Shaping a Nanobody for a Helix-Turn-Helix Protein

The starting design is a nanobody modelled against a helix-turn-helix protein from Bacillaceae. All structures and binding effects here are computed, and experiment might contradict them.

Target: MKDVNVILINLDFLKAYLKDKDISQSQFADKVGVTQTTVNRIMNGKRNPGGKFIAGVLRSFNDLSFDEVFYYDKALSTE

Starting nanobody: QVQLVESGGGLVQAGGSLRLSCAASGSGFGNLSWGWYRQAPGKQRDFLAVITRRDTIVYADSVKGRFTISRDNAKNTAYLQMNSLKVEDTAVYYCAASRGTGRPWDYWGQGTQVTVSS

Computed backbone of the complex, before any changes:
Amino acid sequence: MKDVNVILINLDFLKAYLKDKDISQSQFADKVGVTQTTVNRIMNGKRNPGGKFIAGVLRSFNDLSFDEVFYYDKALSTE
Amino acid sequence: QVQLVESGGGLVQAGGSLRLSCAASGSGFGNLSWGWYRQAPGKQRDFLAVITRRDTIVYADSVKGRFTISRDNAKNTAYLQMNSLKVEDTAVYYCAASRGTGRPWDYWGQGTQVTVSS
Repeated sequence: MKDVNVILINLDFLKAYLKDKDISQSQFADKVGVTQTTVNRIMNGKRNPGGKFIAGVLRSFNDLSFDEVFYYDKALSTE
Repeated sequence: QVQLVESGGGLVQAGGSLRLSCAASGSGFGNLSWGWYRQAPGKQRDFLAVITRRDTIVYADSVKGRFTISRDNAKNTAYLQMNSLKVEDTAVYYCAASRGTGRPWDYWGQGTQVTVSS
């Protein structure tokens, strides 16, 4: 097996940040440029964030940095 | 390597206040991001607060307005000031810390008991 780096979300931080700003999942999806279904799957750990999601968050929330919202971790590649 | 030690827990009456401290020992870790969590018996560990290396602070809704996270980089210590305590705040409180861009929490403390009596 080969270790690969994946980008994951600091969900505790992101959920608390959005609640503090009174931003709903629907509003968050609109700001980021993804569907609400995509946001729901990501927030429930059913999908890893893709490049569109990552770029959208950082563009739309310029008070946040990558390492506050995201982190790198190792995952095993099956492919 | 880094060890985290919480202190300041104990018994307090409802409406009272406690200040928790979390001191990091060791070397080579630079400035840290810090988090506070708690776990009541039979429940999942709950997020309470984070202060990032960039001084971004967020709180869980259940404690916003009552709890304040802070840190002193010179002492490698984080604090949780807990005011207006309620019986439901009774739990073991844990601090956590991270060095940087890796996973959110590289280090965890052993926990300190906070008990709020009516």

Numbering runs sequentially along each chain, not by an antibody scheme. The nanobody's framework and CDR2 lie against a helix carrying target D12, F13, A16 and Y17. CDR2 also meets acidic target D67 and E68, while CDR3 reaches the strand bearing target Y71 and D73. Each mutant alters the incumbent, the best nanobody so far.

Problem. Binder R54 packs against target S65 and forms a salt bridge with E68, while binder T56 touches target F13 and hydrogen-bonds to E68. What does R54W+T56I do?

Solution. It is predicted to be strongly deleterious, and no reliable pose emerges. Removing both polar partners probably leaves the target's carboxylate poorly satisfied.

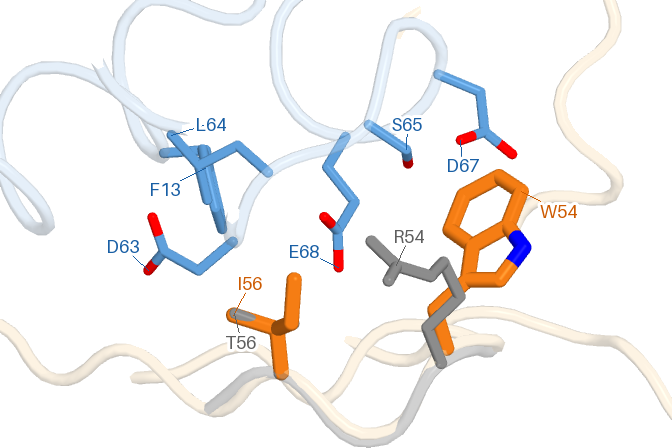
R54W+T56I on the earlier pose near target F13, S65 and E68, with old side chains gray, new ones orange and target residues blue. Each close-up shows one of several predicted models, with close polar atoms joined by dashes; a bond that most other predictions lack is treated as absent in the text.

Problem. In CDR2, T52 hydrogen-bonds to target E68, and V58 rests on target F13, A16 and Y17. How does T52V+V58P fare?

Solution. A large deleterious effect is predicted, with no dependable placement. Valine lacks threonine's hydroxyl and proline constrains the backbone; either could be responsible.

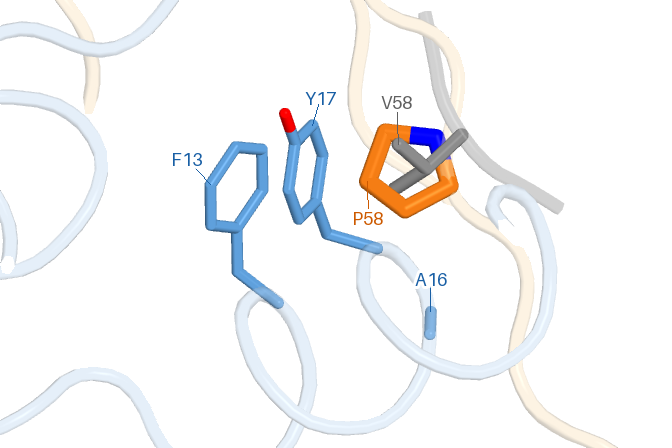
V58P beside target F13, A16 and Y17.

Problem. Binder T56 contacts target F13 and E68, whereas binder Y59 only grazes target A16. What follows from T56R+Y59F?

Solution. The pair is predicted to be beneficial and becomes the incumbent. R56 packs against target F13 and E68, forms salt bridges with D63 and E68, and hydrogen-bonds to the D63 backbone. Binder R54 loses its own bridge, and F59 stays peripheral. Arginine's reach and charge plausibly explain the gain, though neither substitution is tested alone.

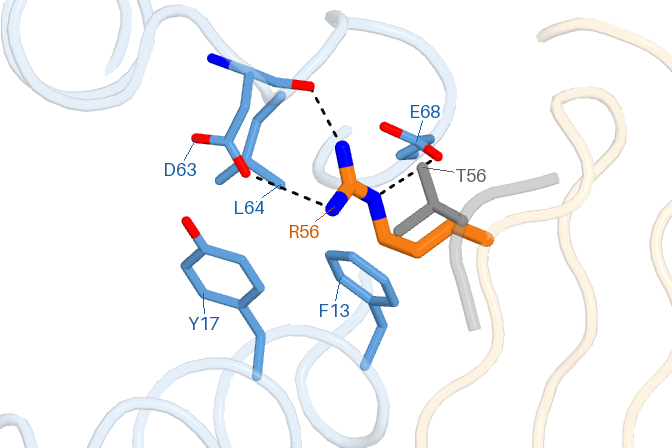
T56R among target F13, D63 and E68.

Problem. Binder F59 brushes target A16, and R103 in CDR3 lies against target Y71. What about F59L+R103S?

Solution. This mutant is predicted to be deleterious. Both contacts persist, but binder D61 loses a salt bridge to target K19, and binder T101 leaves target Y72. The smaller side chains may let the interface shift.

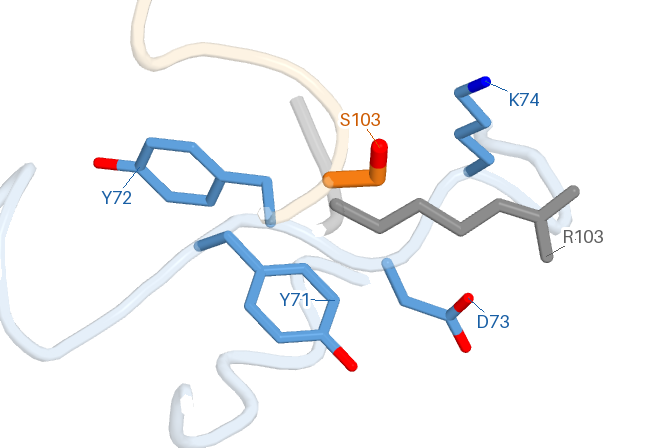
R103S near target Y71, Y72 and D73.

Problem. Binder V58 covers target F13 and A16, while binder T101 packs against target Y72 and shares a backbone hydrogen bond with it. What happens with V58A+T101N?

Solution. The change is predicted to be severely deleterious, leaving the pose uncertain. Alanine probably covers too little of the helix, although asparagine could also disturb CDR3.

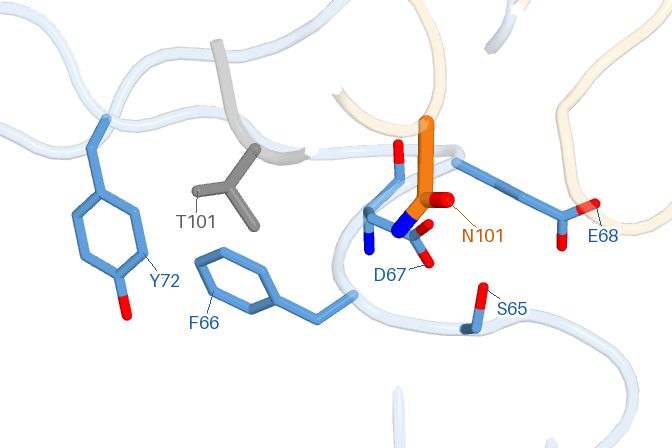
T101N on the earlier pose near target D67, E68 and Y72.

Problem. With binder V58 still on target F13 and A16, and binder T101 on target Y72, how does V58L+T101S compare?

Solution. It is predicted to be beneficial, and both substitutions carry forward. L58 spans target F13, A16, Y17 and D20, while S101 only skims target D67 and F70. Leucine's broader hydrophobic coverage is the likelier cause.

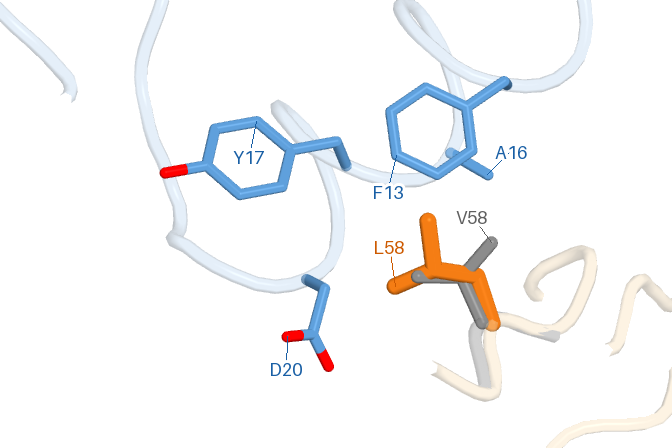
V58L against target F13, A16, Y17 and D20.

Problem. Binder R56 engages target F13, D63 and E68, and binder S101 lies lightly against target D67 and F70. What is the effect of R56A+S101T?

Solution. The predicted effect is heavily deleterious. A56 scarcely reaches target E68, and T101 packs on target D67. Binder R54 regains its bridge to target E68, apparently too little to replace arginine's network at 56.

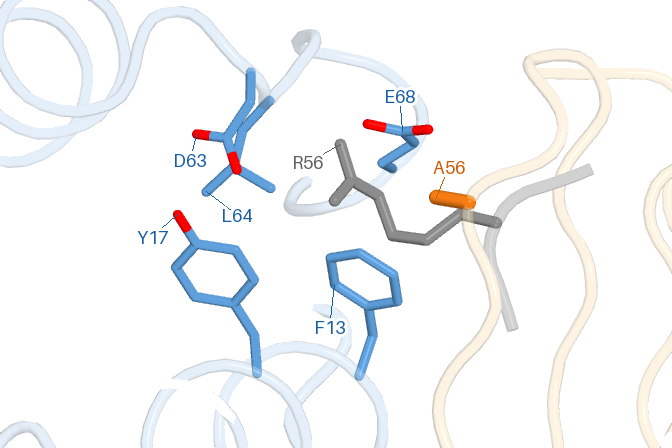
R56A near target F13, D63 and E68.

Problem. Binder L58 spans the helix. Binder R103 packs on target Y71, hydrogen-bonds to the Y72 backbone and pairs with D73. Where does L58V+R103E lead?

Solution. It is predicted to be sharply deleterious. V58 no longer reaches target D20. E103 moves to target N10 and L11, making hydrogen bonds but sitting near negative D12. Repulsion and the lost salt bridge probably compound the reduced packing.

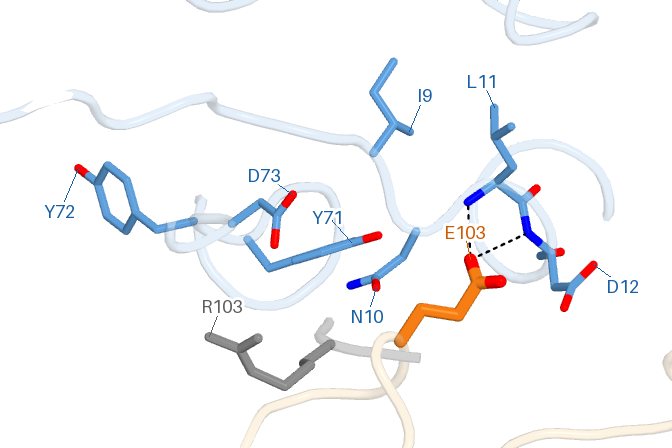
R103E amid target N10, D12, Y71 and D73.

Problem. In CDR3, S101 has only faint contacts, and P104 packs on target N10 and Y71. What comes of S101K+P104A?

Solution. A deleterious effect is predicted. K101 finds no lasting partner, A104 keeps only target Y71, and binder R103 slips off that ring. Proline's bulk or rigidity may have been supporting the loop.

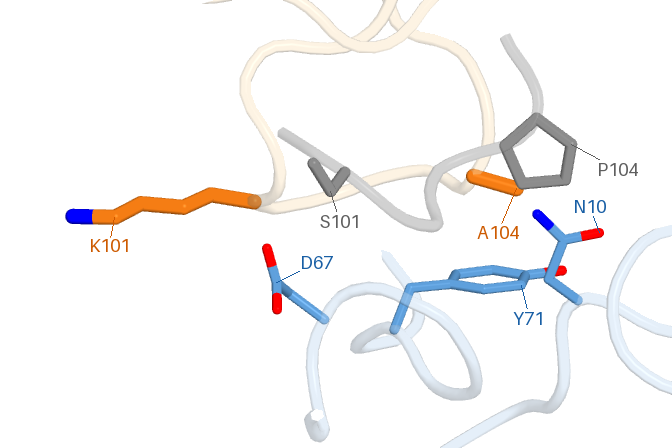
S101K+P104A near target N10, D67 and Y71.

Problem. Binder R53 forms a salt bridge with target D67, and binder L58 lies across target F13, A16, Y17 and D20. How about R53T+L58Y?

Solution. These substitutions are predicted to be very deleterious, and no convincing complex forms. Threonine gives up the charge and tyrosine may crowd the helix, but their shares cannot be separated.

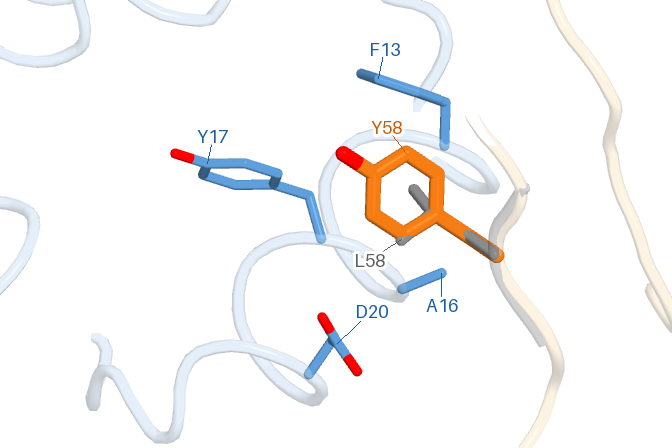
L58Y beside target F13, A16, Y17 and D20.

Problem. Binder R56 bridges target D63 and E68, while binder P104 touches target N10 and Y71. What does R56T+P104Y yield?

Solution. The combination is predicted to be neutral, so the incumbent stays. T56 keeps target F13 and E68 but loses D63. Y104 retains proline's partners, adds packing on target E68 and hydrogen-bonds to its backbone. A gain may be cancelling a loss.

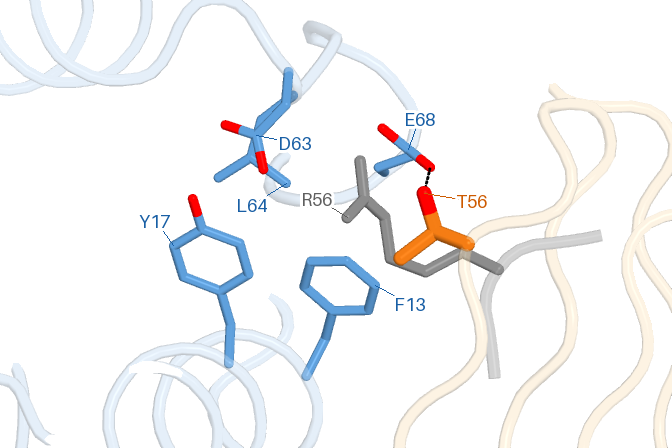
R56T near target F13, D63 and E68.

Problem. Binder F59 grazes target A16, and binder S101 grazes target D67 and F70. Does F59L+S101V matter?

Solution. Yes, it is predicted to be deleterious. Neither new residue keeps a consistent target contact, though such slight losses hardly explain the result.

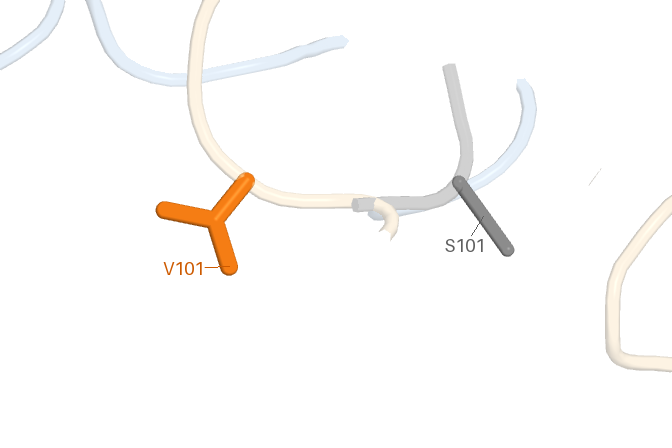
S101V with the old binder laid onto the new pose and no target residue near enough to draw.

Problem. Binder F59 sits at the edge of target A16, while the backbone of binder G102 hydrogen-bonds to target N10 and D67. What results from F59Y+G102Y?

Solution. The mutant is predicted to be deleterious. Y59 remains peripheral, and Y102 trades the hydrogen bonds for packing on target Y72 and K74. Binder R103 and P104 also lose packing, suggesting that glycine lets the loop nestle closer.

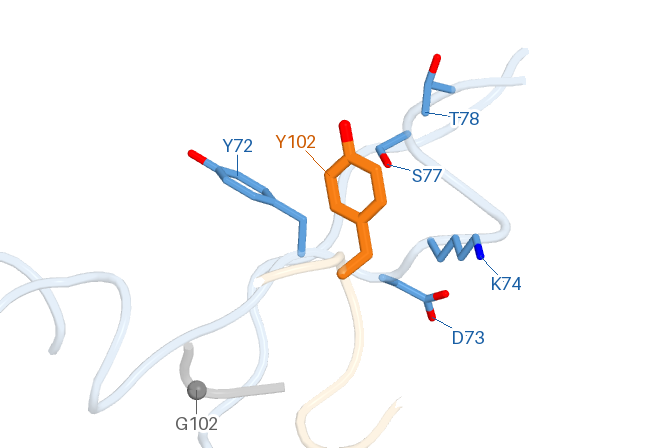
G102Y near target Y72 and K74, with the old binder laid onto the new pose.

Problem. Binder P104 rests on target N10 and Y71, whereas D106, also in CDR3, has no regular partner. What is expected of P104Y+D106A?

Solution. It is predicted to be beneficial and becomes the incumbent. Y104 again packs on target N10, E68 and Y71 and hydrogen-bonds to the E68 backbone, now with binder R56 retained. A106 stays out of contact. Tyrosine probably supplies the gain, though removing negative charge near an acidic target may help.

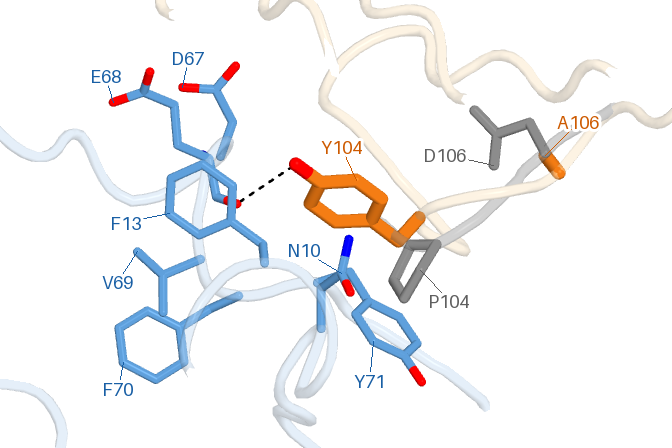
P104Y+D106A near target N10, E68 and Y71, with the old binder laid onto the new pose.

Problem. Binder R53 pairs with target D67, and binder R103 engages target Y71, Y72 and D73. What does R53K+R103K change?

Solution. The exchange is predicted to be neutral and is not kept. Both lysines make only light contact, but binder R54 picks up a salt bridge to target D67. That bridge and the preserved charge may compensate.

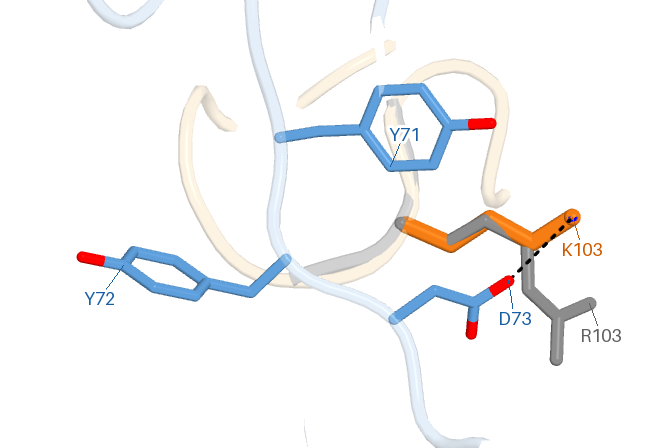
R103K beside target Y71, Y72 and D73.

Problem. In this incumbent, V50 just touches target F13, and G102 just touches target Y71 and Y72. How does V50K+G102V turn out?

Solution. It is predicted to be strongly deleterious, with no trustworthy pose. Lysine may bury a charge beside the aromatic ring, and branched valine may strain CDR3.

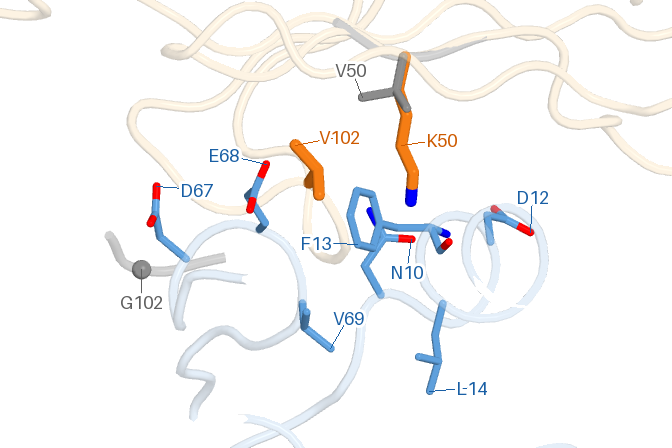
V50K+G102V on the earlier pose near target N10, F13, D67 and E68.

The best design carries T56R+V58L+Y59F+T101S+P104Y+D106A. It is predicted to be far better than the start, with a confidently modelled interface.

Final nanobody: QVQLVESGGGLVQAGGSLRLSCAASGSGFGNLSWGWYRQAPGKQRDFLAVITRRDRILFADSVKGRFTISRDNAKNTAYLQMNSLKVEDTAVYYCAASRGSGRYWAYWGQGTQVTVSS

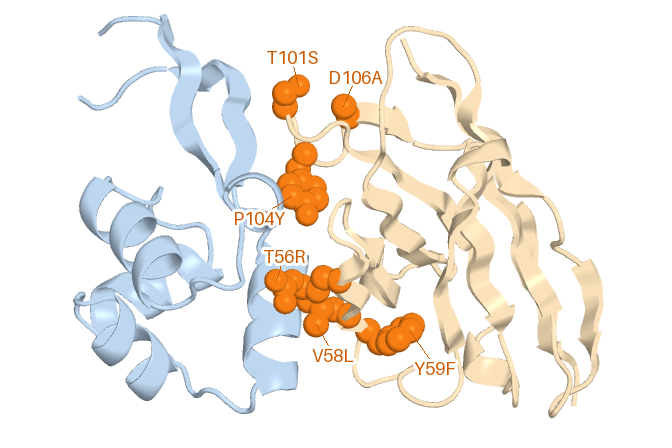
The final complex, with the target pale blue, the binder pale orange and the changed side chains as orange spheres.

The predictions favor a binder that combines hydrophobic coverage with complementary charge. Leucine at binder 58 covers target F13, A16 and Y17. Arginine at 56 reaches target D63 and E68, supported by threonine at 52, while tyrosine at 104 fits among target N10, E68 and Y71. Binder 53 and 103 favor positive side chains facing target D67 and D73. In the framework, Y37 and F47 meet target D12, D61 pairs with target K19, and K64 pairs with target D20.

Since the substitutions come in pairs, the cautions are inferences. The predictions favor keeping glycine at binder 102, a small polar residue at 101 and an aromatic at 59. They disfavor stripping polar partners from target E68, placing an acid at binder 103 or lysine at 50, and making 58 much smaller, bulkier or more rigid than leucine.